User: The target is a DUF952 domain-containing protein from Microbacteriaceae: MDEIVCHIAIADDWGMSRKFGEYEVATRGVPWEPGEYIRACDPADVADVVATVYADVRLPLLRIDCSVAGLARHGVEVTRVDGRPRIHGPIPMNPDAVVGERPLTA

The starting design is a 63-residue minibinder: SFTVREIEAAQEFIAETEERVRRLPPADETERQILQNKLRLLEQIRAKNRPTLARLRAAGIND

Computed backbone of the complex, before any changes:
Amino acid sequence: MDEIVCHIAIADDWGMSRKFGEYEVATRGVPWEPGEYIRACDPADVADVVATVYADVRLPLLRIDCSVAGLARHGVEVTRVDGRPRIHGPIPMNPDAVVGERPLTA
Amino acid sequence: SFTVREIEAAQEFIAETEERVRRLPPADETERQILQNKLRLLEQIRAKNRPTLARLRAAGIND
């Protein structure tokens, strides 16, 4: 029943980040830095974000589903601006926070 | 050690990513930018782990 927010990841960046225990990419491969946020969207908006923000990206993409409560337990806040979620911190590679990983272009 | 392995992995990813950039066709600017961002991320990861490695060595963990 926990709220889920989605992040669109370049599959290669996500796979690499697993080896380091956390994911620090904001949008389209741009590194996240403290004071910034990782772009997220609601599940219903995933297709639109892929078709707009990632329209020119030919590399494989993943849909990453994050539990808002799970992120909070790991010290990562989710806020909303104009209804759009923002993840304020590195995404921990932990099944408590990351509840789904699925290909978008398979 | 676990942290030493992570630093070595970051160095290997950097070398692989630099090679991918060298091989990229000139017209593929989007992929070039994505790979260049990946290099910036890997450098951040490598820099972040230096203090942890020093702590592990002080504790006698060298494998």
């Amino acid at each position: 029943m926990d709220e889920i927010v989605c992040h669109i990841a370049i599959a290669d960046d996500w796979g690499m980040s697993r080896k380091f225990g956390e994911y620090e990419v904001a949008t389209r491969g741009v590194p996240w830095e403290p004071g910034e946020y990782i772009r997220a969207c609601d599940p219903a908006d995933v297709a639109d974000v892929v078709a707009t923000v990632y329209a020119d990206v030919r590399l494989p993409l993943l849909r990453i589903d994050c539990s808002v409560a799970g992120l909070a337990r790991h010290g990562v806040e989710v806020t909303r601006v104009d209804g759009r979620p923002r993840i304020h911190g590195p995404i921990p590679m932990n099944p408590d926070a990351v509840v789904g990983e699925r290909p978008l272009t398979a | 050690s676990f942290t030493v392995r992570e630093i070595e992995a970051a160095q290997e990813f950097i070398a692989e990513t630099e090679e991918r950039v060298r091989r990229l066709p000139p017209a593929d600017e989007t992929e070039r930018q994505i790979l260049q961002n990946k290099l910036r991320l890997l450098e951040q990861i490598r820099a972040k782990n230096r203090p942890t490695l020093a702590r592990l060595r002080a504790a006698g963990i060298n494998d």

How does it sit on the target?

Model: Every structure here, and every gain, loss or lack of change, is a computed estimate rather than a measurement. The binder uses two helices. On the first, Glu6, Ala9, Ala10 and Phe13 gather around the target's Phe20, while Arg20 pairs with the target's Asp12. The second runs from Thr30, beside the target's Asp56 and Val57, past the target's Pro31 and Met16, to Lys48, which pairs with the target's Glu22 and Glu24. This design is the initial reference for comparison.

User: What happens with Phe13 to Ile and Lys38 to Val in the binder?

Model: The variant ranks far lower, with no reliable binding pose. In the reference, Phe13 covers the target's Met16, Lys19 and Phe20, and Lys38 forms a salt bridge with its Asp12. Losing either the ring or the charge could be responsible.

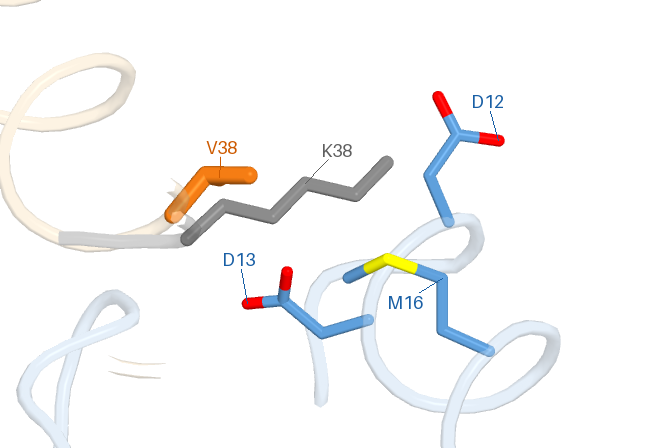
Lys38 to Val near the target's Asp12, Asp13 and Met16, with the old side chain gray, the new one orange and target residues blue. Each close-up shows one of several predicted models, with close polar atoms joined by dashes; the text follows the consensus of the predictions, so the two can differ.

User: And Ala10 to Pro with Leu42 to Lys?

Model: These are predicted to be severely deleterious, leaving the binder's placement uncertain. Both original residues touch the target's Phe20, and Leu42 also meets its Met16. Proline may disrupt the first helix, while lysine puts a charge against a nonpolar patch.

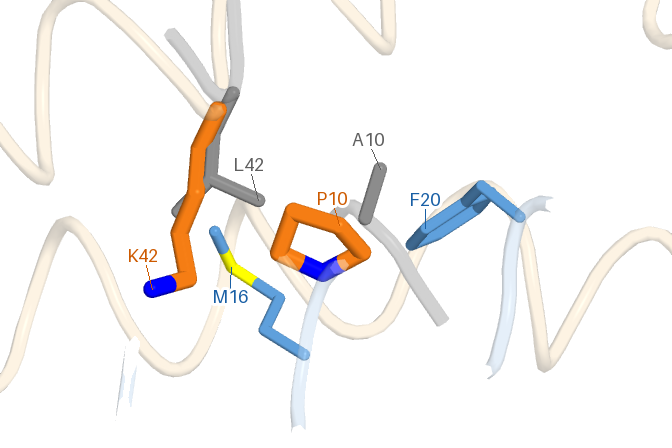
Leu42 to Lys and Ala10 to Pro, with the target's Met16 and Phe20.

User: What about Asn37 to Val alone?

Model: It ranks much lower, and no dependable pose emerges. Asn37 lies against the target's loop at Gly29, Val30 and Pro31. Valine branches right next to the backbone, which may suit this stretch of helix or its fit against the loop poorly.

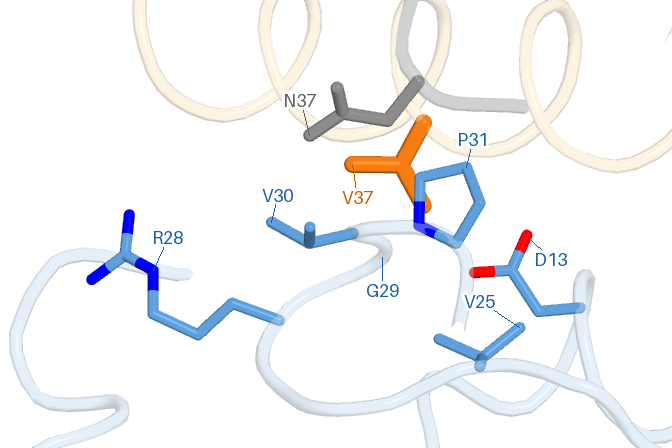
Asn37 to Val, overlaid on the reference pose, by the target's Gly29, Val30 and Pro31.

User: How do Thr30 to Asn and Leu41 to His fare?

Model: Predicted affinity is far lower, without a convincing complex. Thr30 hydrogen-bonds to the target's Asp56 and touches its Val57, while Leu41 rests on its Met16, Glu24 and Pro31. Both replacements are more polar and differently shaped, and their effects cannot be separated.

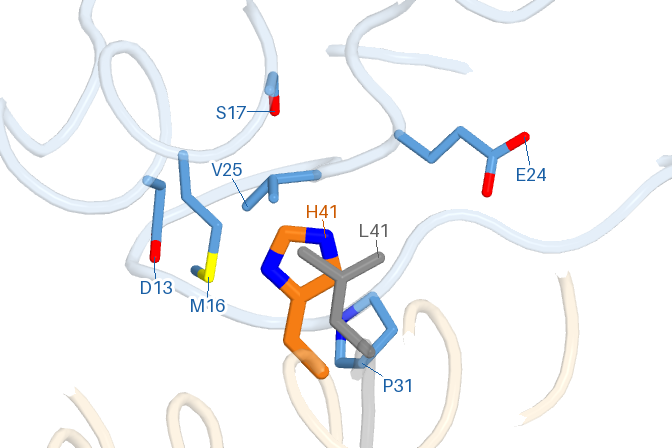
Leu41 to His, with the target's Met16, Glu24 and Pro31.

User: What does Lys38 to Arg do?

Model: It is predicted to be beneficial. The side chain still lies along the target's Met16, but its salt bridge moves from the target's Asp12 to Asp13. Arginine's longer reach and broad charged tip probably suit this acidic spot. The variant becomes the reference.

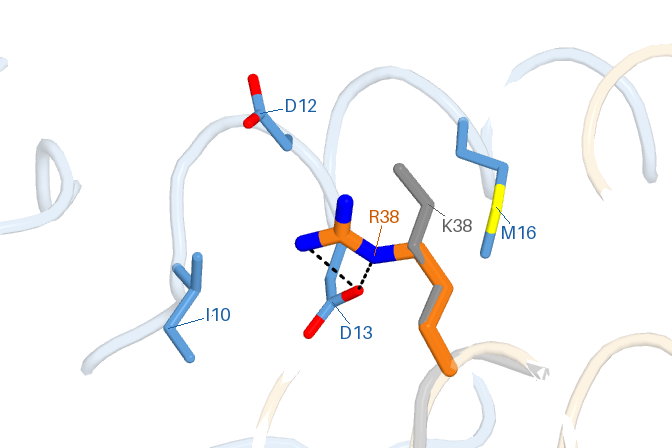
Lys38 to Arg, beside the target's Asp12, Asp13 and Met16.

User: And Glu31 to Asp with Leu41 to Phe?

Model: The pair is predicted to be very harmful, and the pose becomes unreliable. In the reference, Glu31 leans on the target's Leu59, and Leu41 on its Glu24 and Pro31. Aspartate shortens one side chain, while phenylalanine may crowd the space around the other.

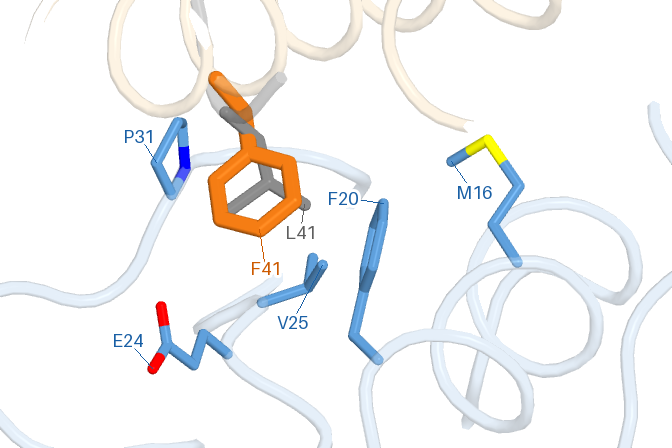
Leu41 to Phe, near the target's Glu24, Val25 and Pro31.

User: What about Arg38 to Asn?

Model: This variant is predicted to bind far more weakly, with no trustworthy placement. Arg38 pairs with the target's Asp13 and lies along its Met16. Short, uncharged asparagine cannot form that salt bridge, which likely explains the loss.

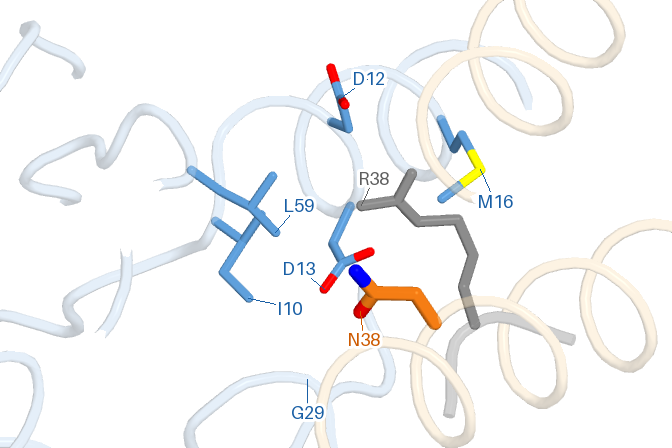
Arg38 to Asn, with the target's Asp12, Asp13 and Met16.

User: How does Leu41 to Val compare?

Model: It is predicted to be neutral. Valine keeps the contact with the target's Pro31 and trades its Glu24 for Val25. The binder's Asn37 also leaves Pro31 and hydrogen-bonds to the backbone of the target's Arg28. A smaller aliphatic side chain seems tolerable, but the reference keeps leucine.

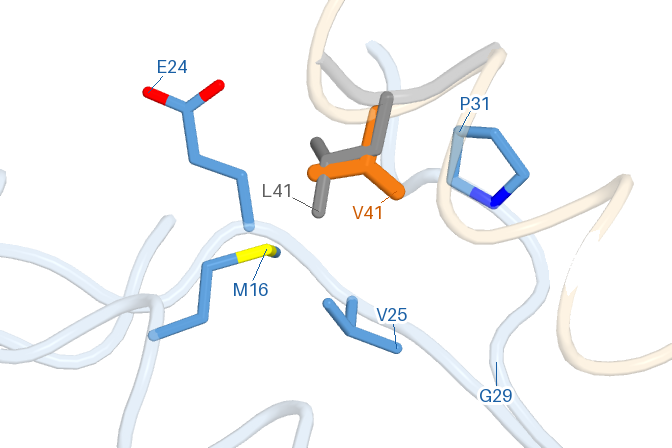
Leu41 to Val, by the target's Glu24, Val25 and Pro31.

User: And Thr30 to Phe with Leu41 to Met?

Model: Together they rank far lower and yield no credible pose. Phenylalanine lacks the hydroxyl that Thr30 offers the target's Asp56, and it adds considerable bulk. Methionine is a milder change beside the target's Pro31, but its separate effect is unknown.

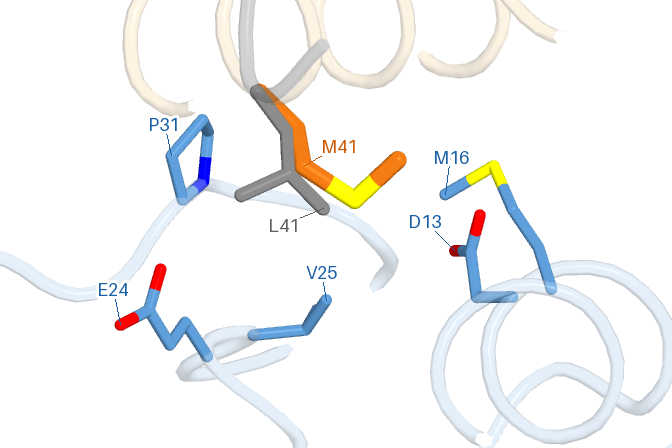
Leu41 to Met, overlaid on the reference pose, near the target's Glu24 and Pro31.

User: What happens with Ile34 to Tyr?

Model: Predicted affinity is much lower, and the binder finds no settled position. Ile34 nestles among the target's Ile10, Val57 and Leu59. That aliphatic cluster probably has too little room for a large ring with a polar tip.

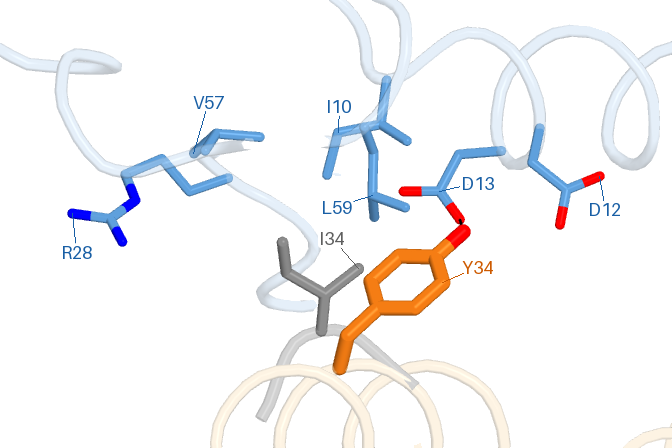
Ile34 to Tyr, among the target's Ile10, Val57 and Leu59.

User: And Arg38 to Thr?

Model: The substitution is predicted to be strongly deleterious, with the pose again in doubt. Like asparagine, threonine has neither the charge to pair with the target's Asp13 nor arginine's long stem to lay along its Met16.

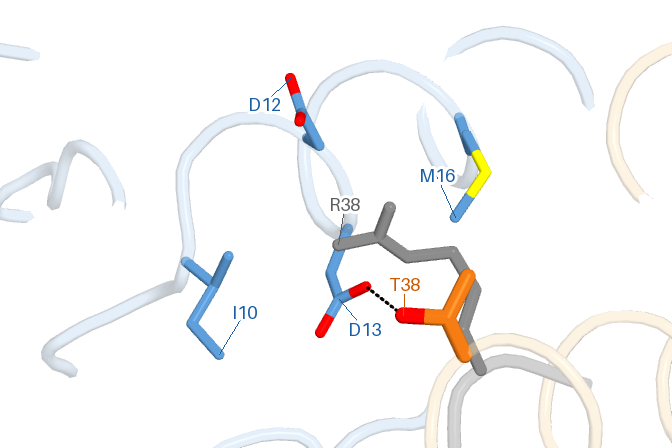
Arg38 to Thr, beside the target's Asp12, Asp13 and Met16.

User: What about Arg38 to His with Arg40 to Thr?

Model: That variant ranks far lower and lacks a reliable pose. Histidine is short and mostly uncharged, making it an unlikely partner for the target's Asp13. Replacing Arg40, which touches the target's Pro31, may add to the cost.

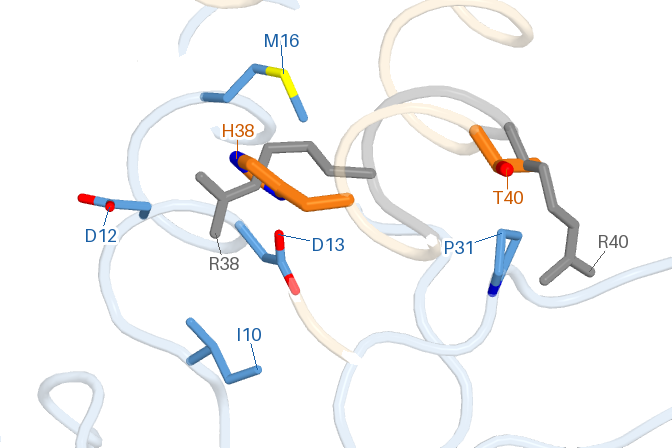
Arg38 to His and Arg40 to Thr, with the target's Asp13, Met16 and Pro31.

User: How do Glu31 to Asp and Arg38 to Leu fare?

Model: They are predicted to be very harmful. Asp31 gains hydrogen bonds to the backbone of the target's Arg58 and Leu59. Leu38 touches the target's Asp12 and Met16 but makes no salt bridge. Elsewhere, the binder's Phe13, Thr30 and Leu41 lose touch with the target's Phe20, Val57 and Glu24, respectively. The new hydrogen bonds apparently cannot offset these losses.

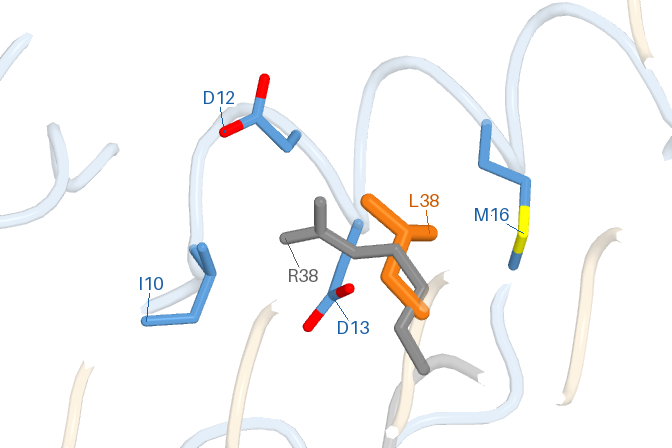
Arg38 to Leu, near the target's Asp12, Asp13 and Met16.

User: What does Asn37 to Ser do?

Model: It is predicted to be harmless, though no improvement, so the reference stands. Serine only grazes the target's Gly29, Val30 and Pro31, and the binder's Leu41 slips off the target's Glu24. Asparagine's contacts thus seem dispensable, suggesting that valine's trouble at this position comes from its shape.

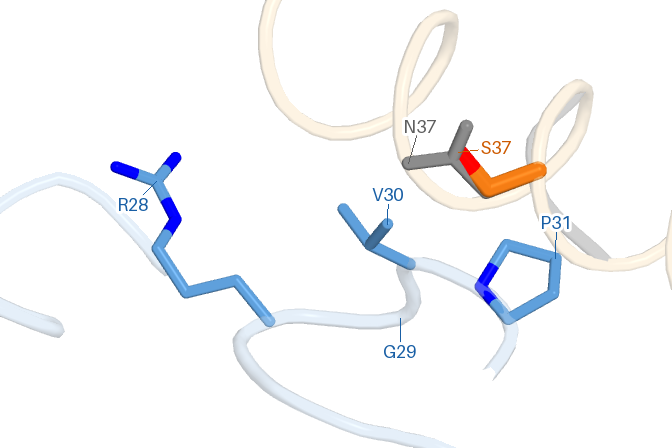
Asn37 to Ser, by the target's Gly29, Val30 and Pro31.

User: And Lys48 to Arg?

Model: This variant is predicted to bind more tightly and becomes the reference. Both side chains form a salt bridge with the target's Glu24, while the binder's Leu41 loses its contact with that residue. The contacts do not explain the gain, though arginine may engage the carboxylate better.

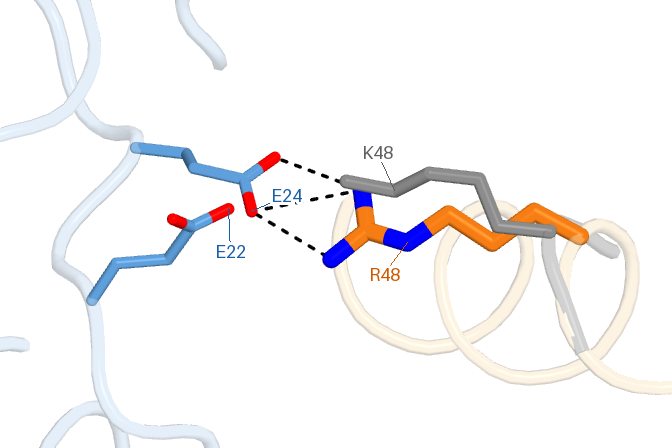
Lys48 to Arg, with the target's Glu22 and Glu24.

User: What about Glu6 to Ile with Asp28 to Glu?

Model: The pair ranks higher, and both are carried forward. Ile6 touches the target's Phe20 as glutamate does, but offers a more hydrophobic surface, which may help. In the binder's loop, Glu28 gives up Asp28's salt bridge to the target's Arg58, and the binder's Ala9 also leaves Phe20. Neither substitution can be credited alone.

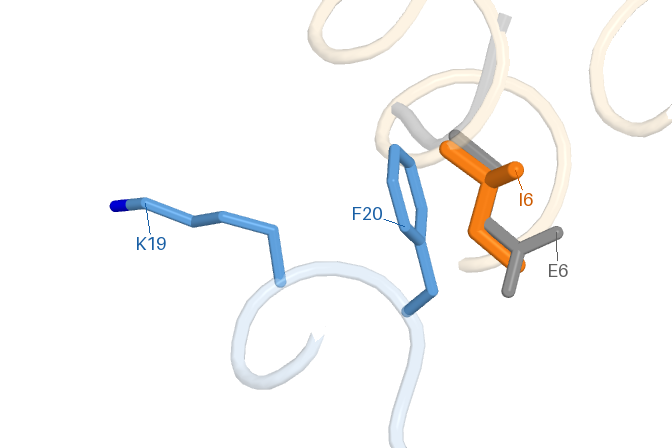
Glu6 to Ile, beside the target's Lys19 and Phe20.

User: And Ile6 to Glu with Arg20 to Ile?

Model: Predicted affinity is lower, so the reference stays. Glu6 still meets the target's Phe20, and the binder's Ala9 regains that contact. Ile20, however, has no lasting target contact, whereas Arg20 pairs with the target's Asp12. The missing salt bridge, the more polar residue at position 6, or both may be the cause.

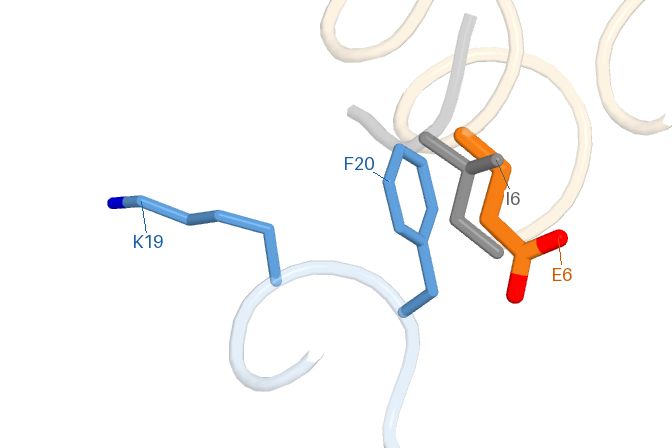
Ile6 to Glu, near the target's Lys19 and Phe20.

User: What happens with Val4 to Glu and Asn37 to Leu?

Model: They are predicted to be helpful, and the variant becomes the reference. Neither residue at position 4 steadily touches the target. Leu37 covers the target's Gly29, Val30 and Pro31, as asparagine does, and the binder's Arg38 now pairs with the target's Asp12 as well as Asp13. Leucine is nonpolar and, unlike valine, favors helices, so it plausibly contributes, although Glu4 may too.

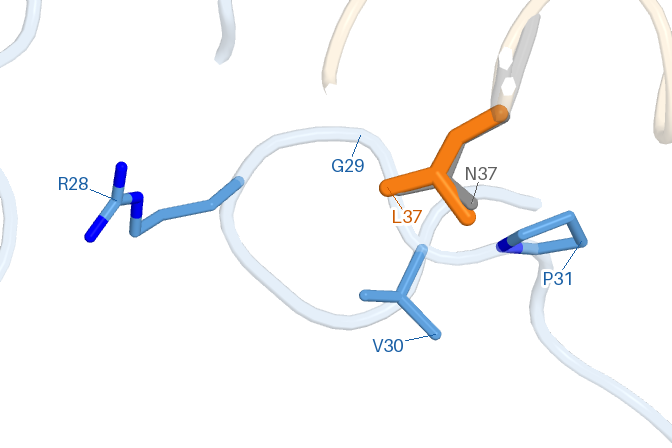
Asn37 to Leu, against the target's Gly29, Val30 and Pro31.

User: And Phe13 to Val with Arg38 to Tyr?

Model: The variant ranks far lower. Val13 keeps the target's Met16 but no longer reaches its Lys19 or Phe20. Tyr38 touches the target's Asp12, Asp13 and Met16, yet cannot replace arginine's salt bridges. Both losses may contribute.

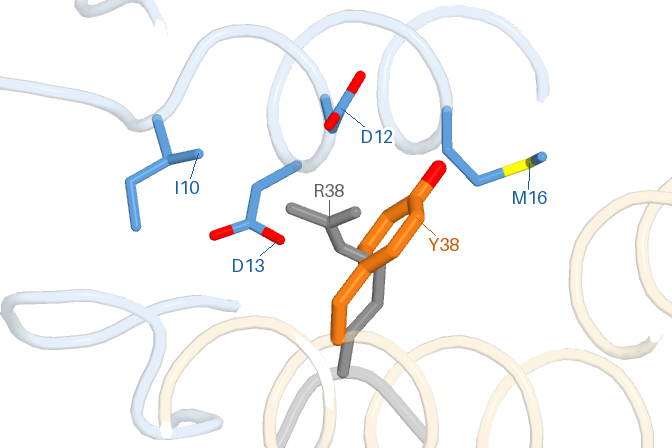
Arg38 to Tyr, with the target's Asp12, Asp13 and Met16.

User: Which design is best overall?

Model: It is the one combining Val4 to Glu, Glu6 to Ile, Asp28 to Glu, Asn37 to Leu, Lys38 to Arg and Lys48 to Arg. It ranks far higher than the start, and its interface is predicted with confidence.

Its sequence is: SFTERIIEAAQEFIAETEERVRRLPPAEETERQILQLRLRLLEQIRARNRPTLARLRAAGIND

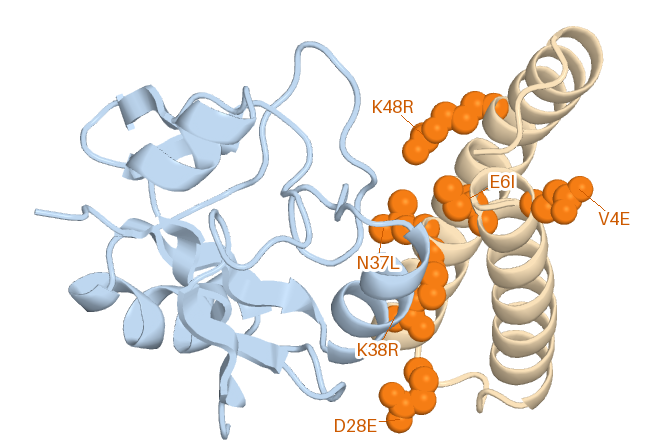
The final complex, with the target pale blue, the binder pale orange and side chains that differ from the start as orange spheres.

User: What does this target want from a binder?

Model: The predictions favor nonpolar packing flanked by positive charges. The clearest preference is at binder position 38, for a long basic side chain, ideally arginine, facing the target's Asp12 and Asp13. Arginine also outranks lysine at position 48, opposite the target's Glu24, and the binder's Arg20 adds a salt bridge to the target's Asp12.

In the best model, the binder's Ile6, Ala10, Phe13, Leu42 and Ile45 surround the target's Phe20 and nearby Met16. Its Ile34 fits the target's Ile10, Val57 and Leu59, with Thr30 hydrogen-bonding to the target's Asp56. Against the target's Pro31 loop, binder position 41 accepts leucine or valine, and position 37 accepts asparagine, serine or leucine.

The predictions argue against uncharged residues at binder position 38, tyrosine at 34 and valine at 37. Replacing the binder's Ala10, Phe13, Arg20, Thr30, Glu31, Arg40 or Leu42 also looks risky, though that evidence comes only from paired substitutions.